User: The target is a bacterial S23 ribosomal protein: MSTIKFHQDLKVYQKSFEVAQQIYELSKAFPKEELYSLADQIRRSSRSVTANVSEAWGKRRHEKSFIARLTDSEGEARETQTWNQFAYACNYSMKSNLTICIISIIK

The starting design is a 66-residue minibinder: QSMKELARESVEELREAGLISDEDQREARRQIDAAADDDDDADDILFVLRILTRAARALDERRRRQ

Folding the sequences together gives this model.
Amino acid sequence: MSTIKFHQDLKVYQKSFEVAQQIYELSKAFPKEELYSLADQIRRSSRSVTANVSEAWGKRRHEKSFIARLTDSEGEARETQTWNQFAYACNYSMKSNLTICIISIIK
Amino acid sequence: QSMKELARESVEELREAGLISDEDQREARRQIDAAADDDDDADDILFVLRILTRAARALDERRRRQ
């Protein structure tokens, strides 16, 4: 209550924002054929993780809305993981596991 | 920062904001401690979000049963 005022104060918001920016930078190395497909999809889903965290915070007074938005954020994180696996299978500049890729970039 | 440390900090943030109970925080901490560091679901963000949604759902379920 006293230390968290805005959604930007949440550690999960900050981290998901940083990861989405890293995915944007990595996806620039995807082939041009992927610009409006895999690159677009992974950029959209990774940013949606952060957007849904922000929305959950904004709707936190309504418990069901809070849960629903967090659940949506989790779903977008799983979708991002799936897109990363496709990028790896295609030998783009991504790790075989979204966790490894995200952890390596953050560290 | 490990995924477990991020998860612990995030659970604490929700508790301090009054969005989960003390009991939910204790259970979430047990789940974090029990998780393997190399779990396939160990994406830092995904792991944290799973823990948070479980805690929020547990609180909602208890309140509806009262």

Where does it sit?

Advisor: It covers a mostly helical surface. Binder helix 1 and the following loop meet target K11, W57 and F66, while helix 3 runs across target V12, L70, E74 and E63. All structures and binding outcomes here are computational estimates, not measurements.

User: Binder D60 lies against target E63 and I67, with a backbone hydrogen bond to E63. Does D60→A tend to improve or spoil binding?

Advisor: It tends to improve predicted binding, so this variant becomes the parent sequence, the base for further mutations. A60 keeps only its packing against target E63. Removing an acid from beside another acid probably relieves enough repulsion to outweigh the lost contacts.

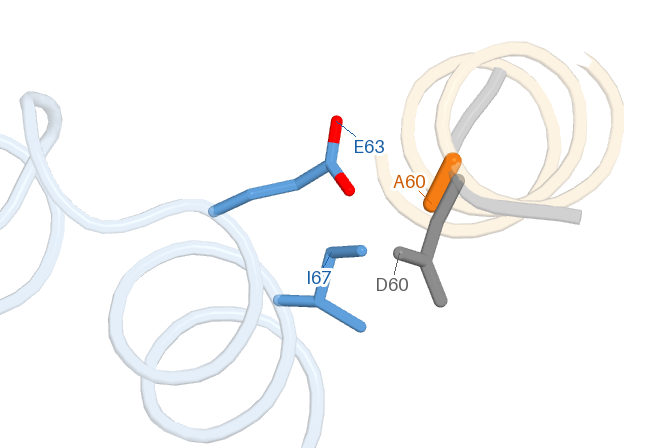
Binder D60→A, with the old side chain gray, the new one orange, and target E63 and I67 blue. In every panel, a dashed line is a polar contact in that particular model; the text follows the consensus of the predictions, so the two can differ.

User: Binder L14 rests on target F66. Is the effect of L14→E on affinity positive, negative, or null?

Advisor: Strongly negative in the prediction, so L14 stays. The variant has no reliable pose, which leaves its contacts unknown. A charged group may be costly beside an aromatic ring, where it could lose water without gaining a partner.

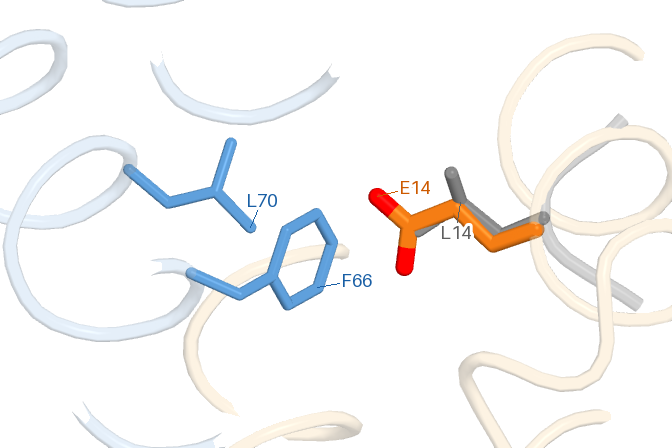
Binder L14→E with target F66 and L70.

User: Binder T53 touches target L70 and hydrogen-bonds to E74. Would T53→R likely compromise the binder's hold?

Advisor: Yes, the modelled hold is far weaker, and the mutation is dropped. R53 forms a salt bridge with target E74 and touches T71, but leaves L70, while binder R57 loses its hydrogen bond to T71. The long, charged side chain seems to disrupt more than its salt bridge repays.

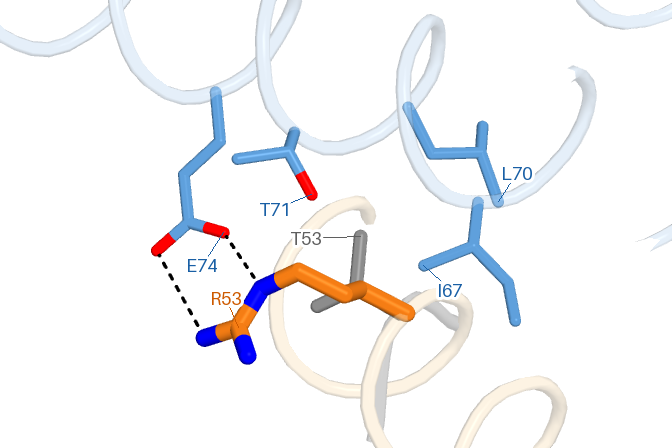
Binder T53→R with target I67, L70, T71 and E74.

User: Good or bad for binding: I45→V with T53→V? Binder I45 contacts target K15, S16 and V19, and T53 still meets target L70 and E74.

Advisor: Good, by prediction, and both join the parent sequence. V45 keeps target K15 and S16 but loses V19, while V53 keeps target L70 without the hydrogen bond. Valine replaces threonine's hydroxyl with a methyl, which may suit that leucine better, though either mutation could account for the gain.

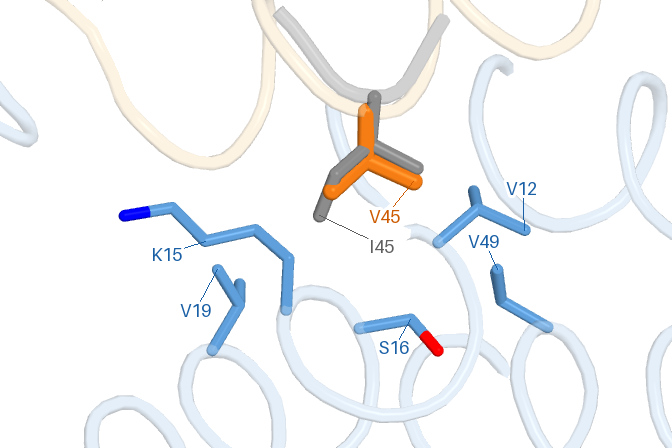
Binder I45→V with target V12, K15, S16 and V19.

User: Binder L14 contacts target F66, while binder D38, in a loop, has no lasting partner on the target. Do L14→V and D38→T together improve or spoil binding?

Advisor: They improve computed binding, and both are carried forward. V14 only grazes target F66, T38 makes no stable contact, and binder L46 picks up target Q81. These contacts do not clearly explain the gain or show which mutation supplies it.

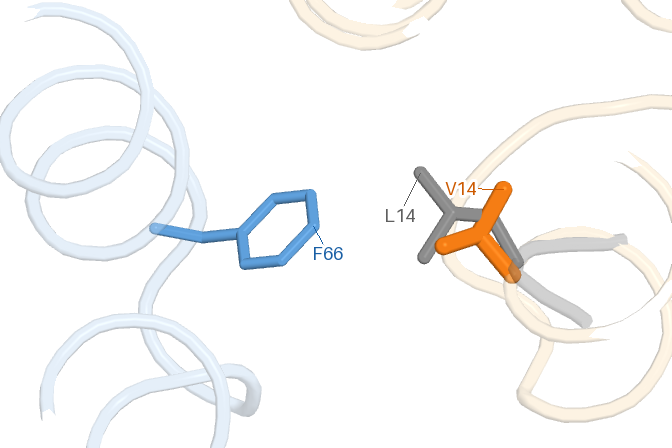
Binder L14→V with target F66.

User: Binder L46 lies against target A77, R78 and Q81, and binder A60 against target E63. Is the effect of L46→M plus A60→P positive, negative, or null?

Advisor: Negative, with a large predicted loss, so neither is kept. Both positions retain their partners, but binder A56 loses target I67. Proline lacks the backbone NH that a helix uses for hydrogen bonding and may distort helix 3, although methionine could also contribute.

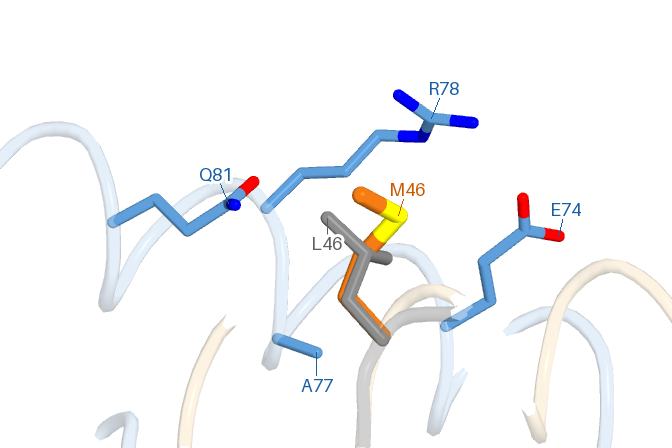
Binder L46→M with target E74, A77, R78 and Q81.

User: Binder A42, early in helix 3, only brushes target V19. Would A42→L compromise the hold?

Advisor: Unlikely; the hold is predicted to tighten, and L42 enters the parent sequence. It nestles against target V19, T80 and Q81, while binder L46 trades target Q81 for E74. The larger nonpolar side chain probably fills space that alanine leaves empty.

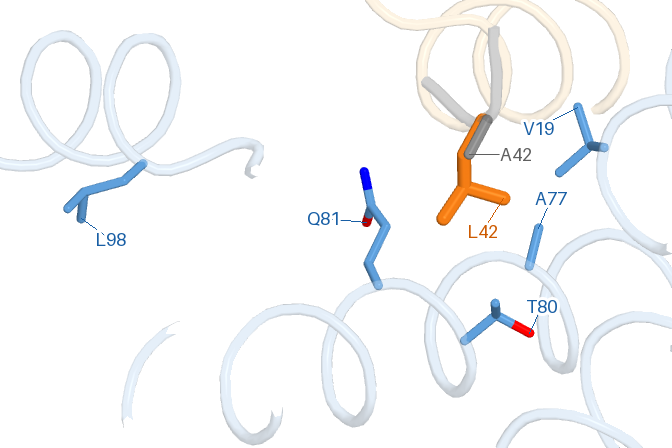
Binder A42→L with target V19, T80 and Q81.

User: Binder E13 lies along target I4, L10 and K11 and hydrogen-bonds to the K11 backbone. Good or bad for binding: E13→D?

Advisor: Neither, as modelled, so E13 stays. D13 loses the packing against target K11 but keeps I4, L10 and the backbone hydrogen bond, which apparently suffice.

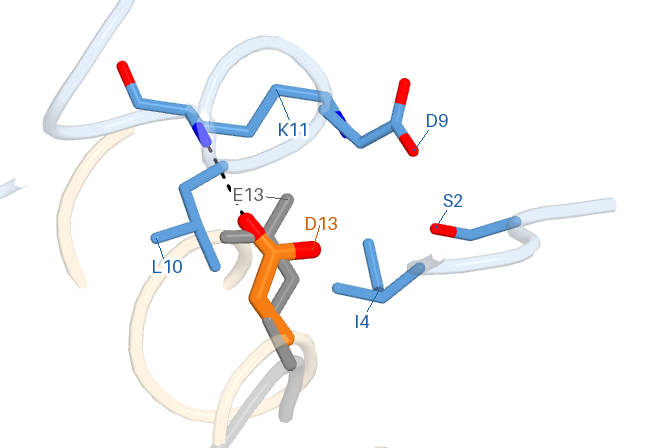
Binder E13→D with target I4, L10 and K11.

User: Binder R50 touches target E74 and sits near the like charge of target R78. Does R50→Q tend to improve or spoil binding?

Advisor: It seems to do neither in the prediction, and R50 remains. Q50 still touches target E74 and removes the pairing of positive charges. Any relief may be offset by weaker attraction to that glutamate.

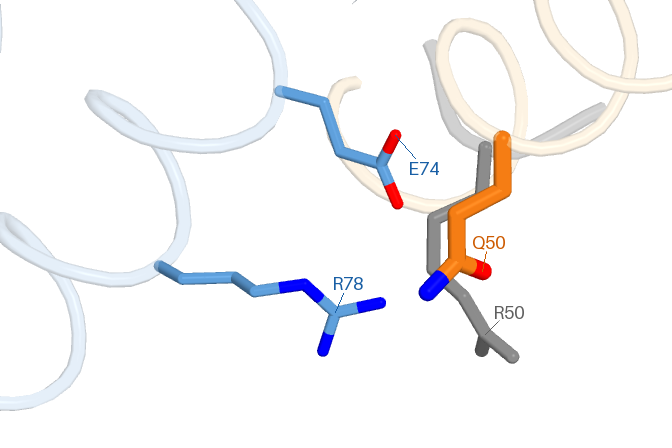
Binder R50→Q with target E74 and R78.

User: Binder E9 contacts target K11, and binder L19, in a loop, meets target W57, R60 and F66. Is the effect of E9→Q with L19→M positive, negative, or null?

Advisor: Null for computed affinity, leaving the parent sequence unchanged. Q9 keeps target K11, and M19 keeps target R60 and F66 but loses W57. Both replacements roughly preserve size, which may explain the tolerance, though opposing effects could also cancel.

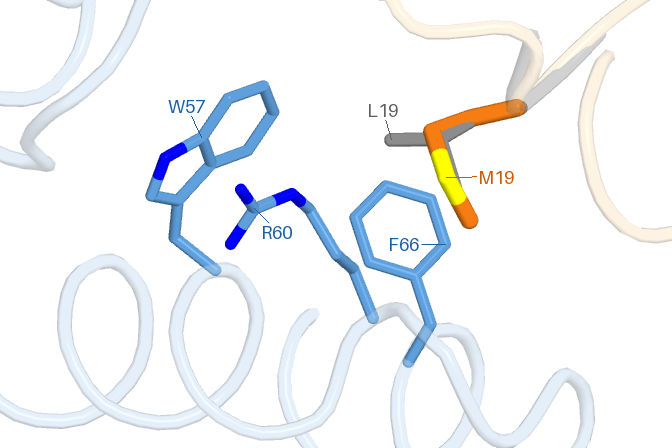
Binder L19→M with target W57, R60 and F66.

User: Would E13→Q compromise the hold, given that binder E13 touches target I4, L10 and K11 and bonds to the K11 backbone?

Advisor: Unlikely; the expected hold is about the same, and E13 is retained. Q13 contacts target I4 and L10 and hydrogen-bonds to the backbone of target D9 and K11. This suggests that the position does not need a negative charge.

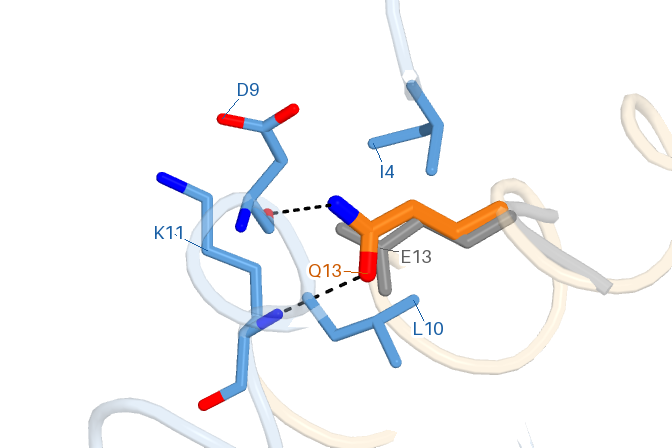
Binder E13→Q with target I4, D9, L10 and K11.

User: Good or bad for binding: E13→A with L42→Q? Binder E13 has those same contacts, and L42 sits against target V19, T80 and Q81.

Advisor: Bad, by prediction, so the pair is discarded. A13 loses the hydrogen bond and only skims target I4, L10 and W57. Q42 keeps leucine's partners and adds a hydrogen bond to the target Q81 backbone. Other contacts rearrange, including the loss of a hydrogen bond from binder D41 to target Q22. The cost could come from trimming position 13, placing a polar amide beside target V19, or both.

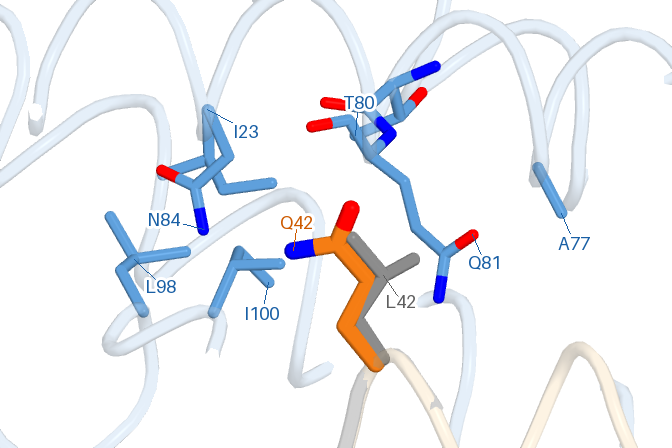
Binder L42→Q with target A77, T80, Q81 and neighbouring residues.

User: Binder L19 rests against target W57, R60 and F66, and binder A60 against target E63. Do L19→F and A60→S improve or spoil binding?

Advisor: They spoil modelled binding badly, and neither is adopted. F19 keeps the same partners, and S60 even adds a hydrogen bond to target E63, so the contacts do not explain the loss. A rigid ring might crowd the site, or serine might weaken the helix.

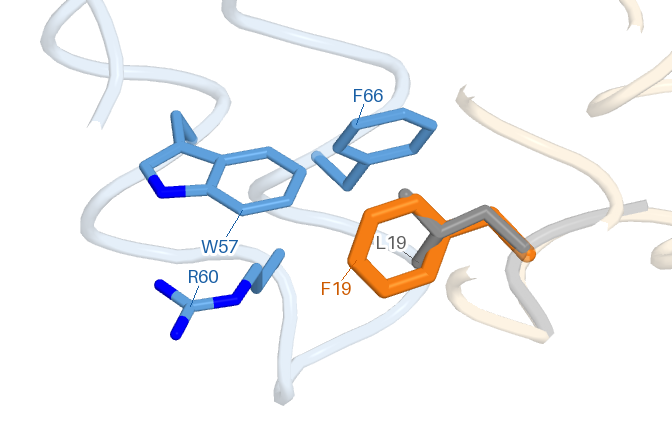
Binder L19→F with target W57, R60 and F66.

User: In helix 1, binder E16 grazes target M1 and S2, and binder A17 touches target W57. Is the effect of E16→N plus A17→V positive, negative, or null?

Advisor: Null, as predicted affinity hardly moves, and the parent sequence stands. N16 has no persistent target contact, while V17 still meets target W57. There appears to be room for a slightly larger nonpolar group beside that ring.

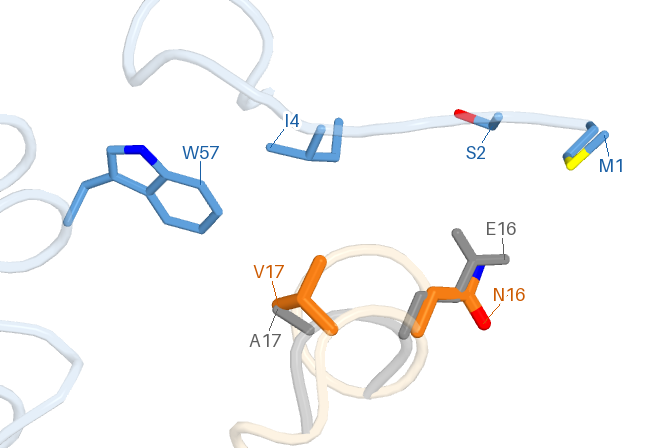
Binder E16→N and A17→V with target M1, S2, I4 and W57.

User: Would E16→D alone compromise the hold, given binder E16's faint contact with target M1 and S2?

Advisor: Unlikely; the computed hold stays about level, and the mutation is not carried forward. D16 has no stable partner, and binder D40 gains contact with target L98. Position 16 probably contributes little to the interface.

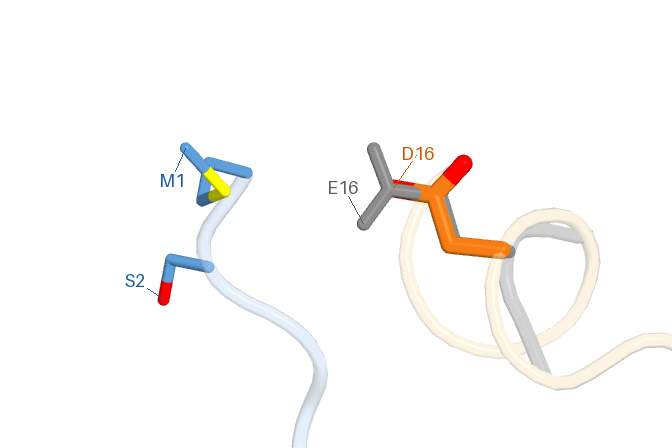
Binder E16→D with target M1 and S2.

User: Binder E9 touches target K11, and binder L49 sits against target V12, S73 and E74. Good or bad for binding: E9→D with L49→D?

Advisor: Very bad in the prediction, so both are left out. Neither aspartate holds a target contact, the binder shifts position, and binder A60 loses target E63. Putting an acid between target V12 and the acidic E74 is a plausible cause, but this variant does not isolate it.

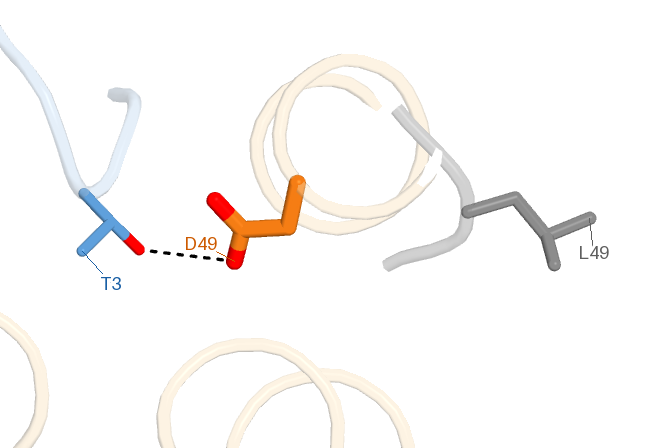
Binder L49→D with target T3, the old binder overlaid on the new pose.

User: Which design comes out best overall?

Advisor: The one carrying L14→V, D38→T, A42→L, I45→V, T53→V and D60→A: QSMKELARESVEEVREAGLISDEDQREARRQIDAAADTDDDLDDVLFVLRILVRAARALAERRRRQ

Its predicted binding is far better than the starting design's, and its interface is modelled with confidence.

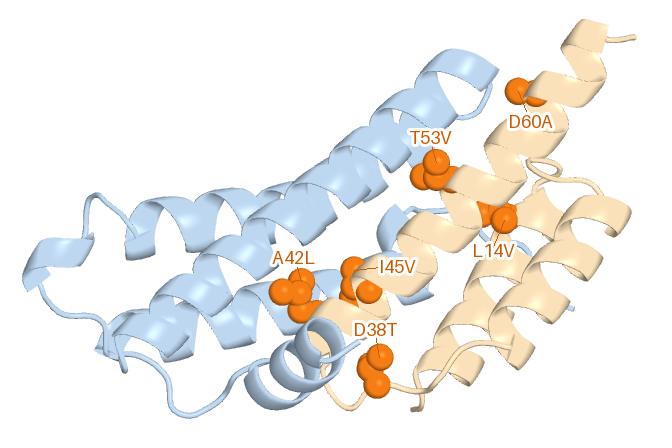
The final complex, with the target pale blue, the binder pale orange, and side chains that differ from the start as orange spheres.

User: What does this target want from a binder?

Advisor: The predictions favor a largely nonpolar face on binder helix 3. The clearest evidence supports leucine at 42, reaching target V19, T80 and Q81, and alanine at 60, beside target E63. Between them, binder L46, V48, L49 and A56 supply packing, and valines at 45 and 53 are favored as a pair. Polar contacts border this face, with binder D41, R57 and R63 meeting target K15, T71 and E63 respectively, though no variant tests them directly.

On helix 1 and its loop, the predictions accept glutamate, aspartate or glutamine at 13, each bonding to the target K11 backbone. Modest nonpolar residues at 14, 17 and 19 suit the region around target W57 and F66, while binder positions 16 and 50 tolerate the changes tried.

The predictions disfavor an acid at binder position 14 or 60 and arginine at 53. Aspartate at 49, proline or serine at 60, phenylalanine at 19, glutamine at 42 and alanine at 13 are suspect, though each appears only in a paired mutation. Overall, they favor well-fitted nonpolar packing over an added hydrogen bond or salt bridge.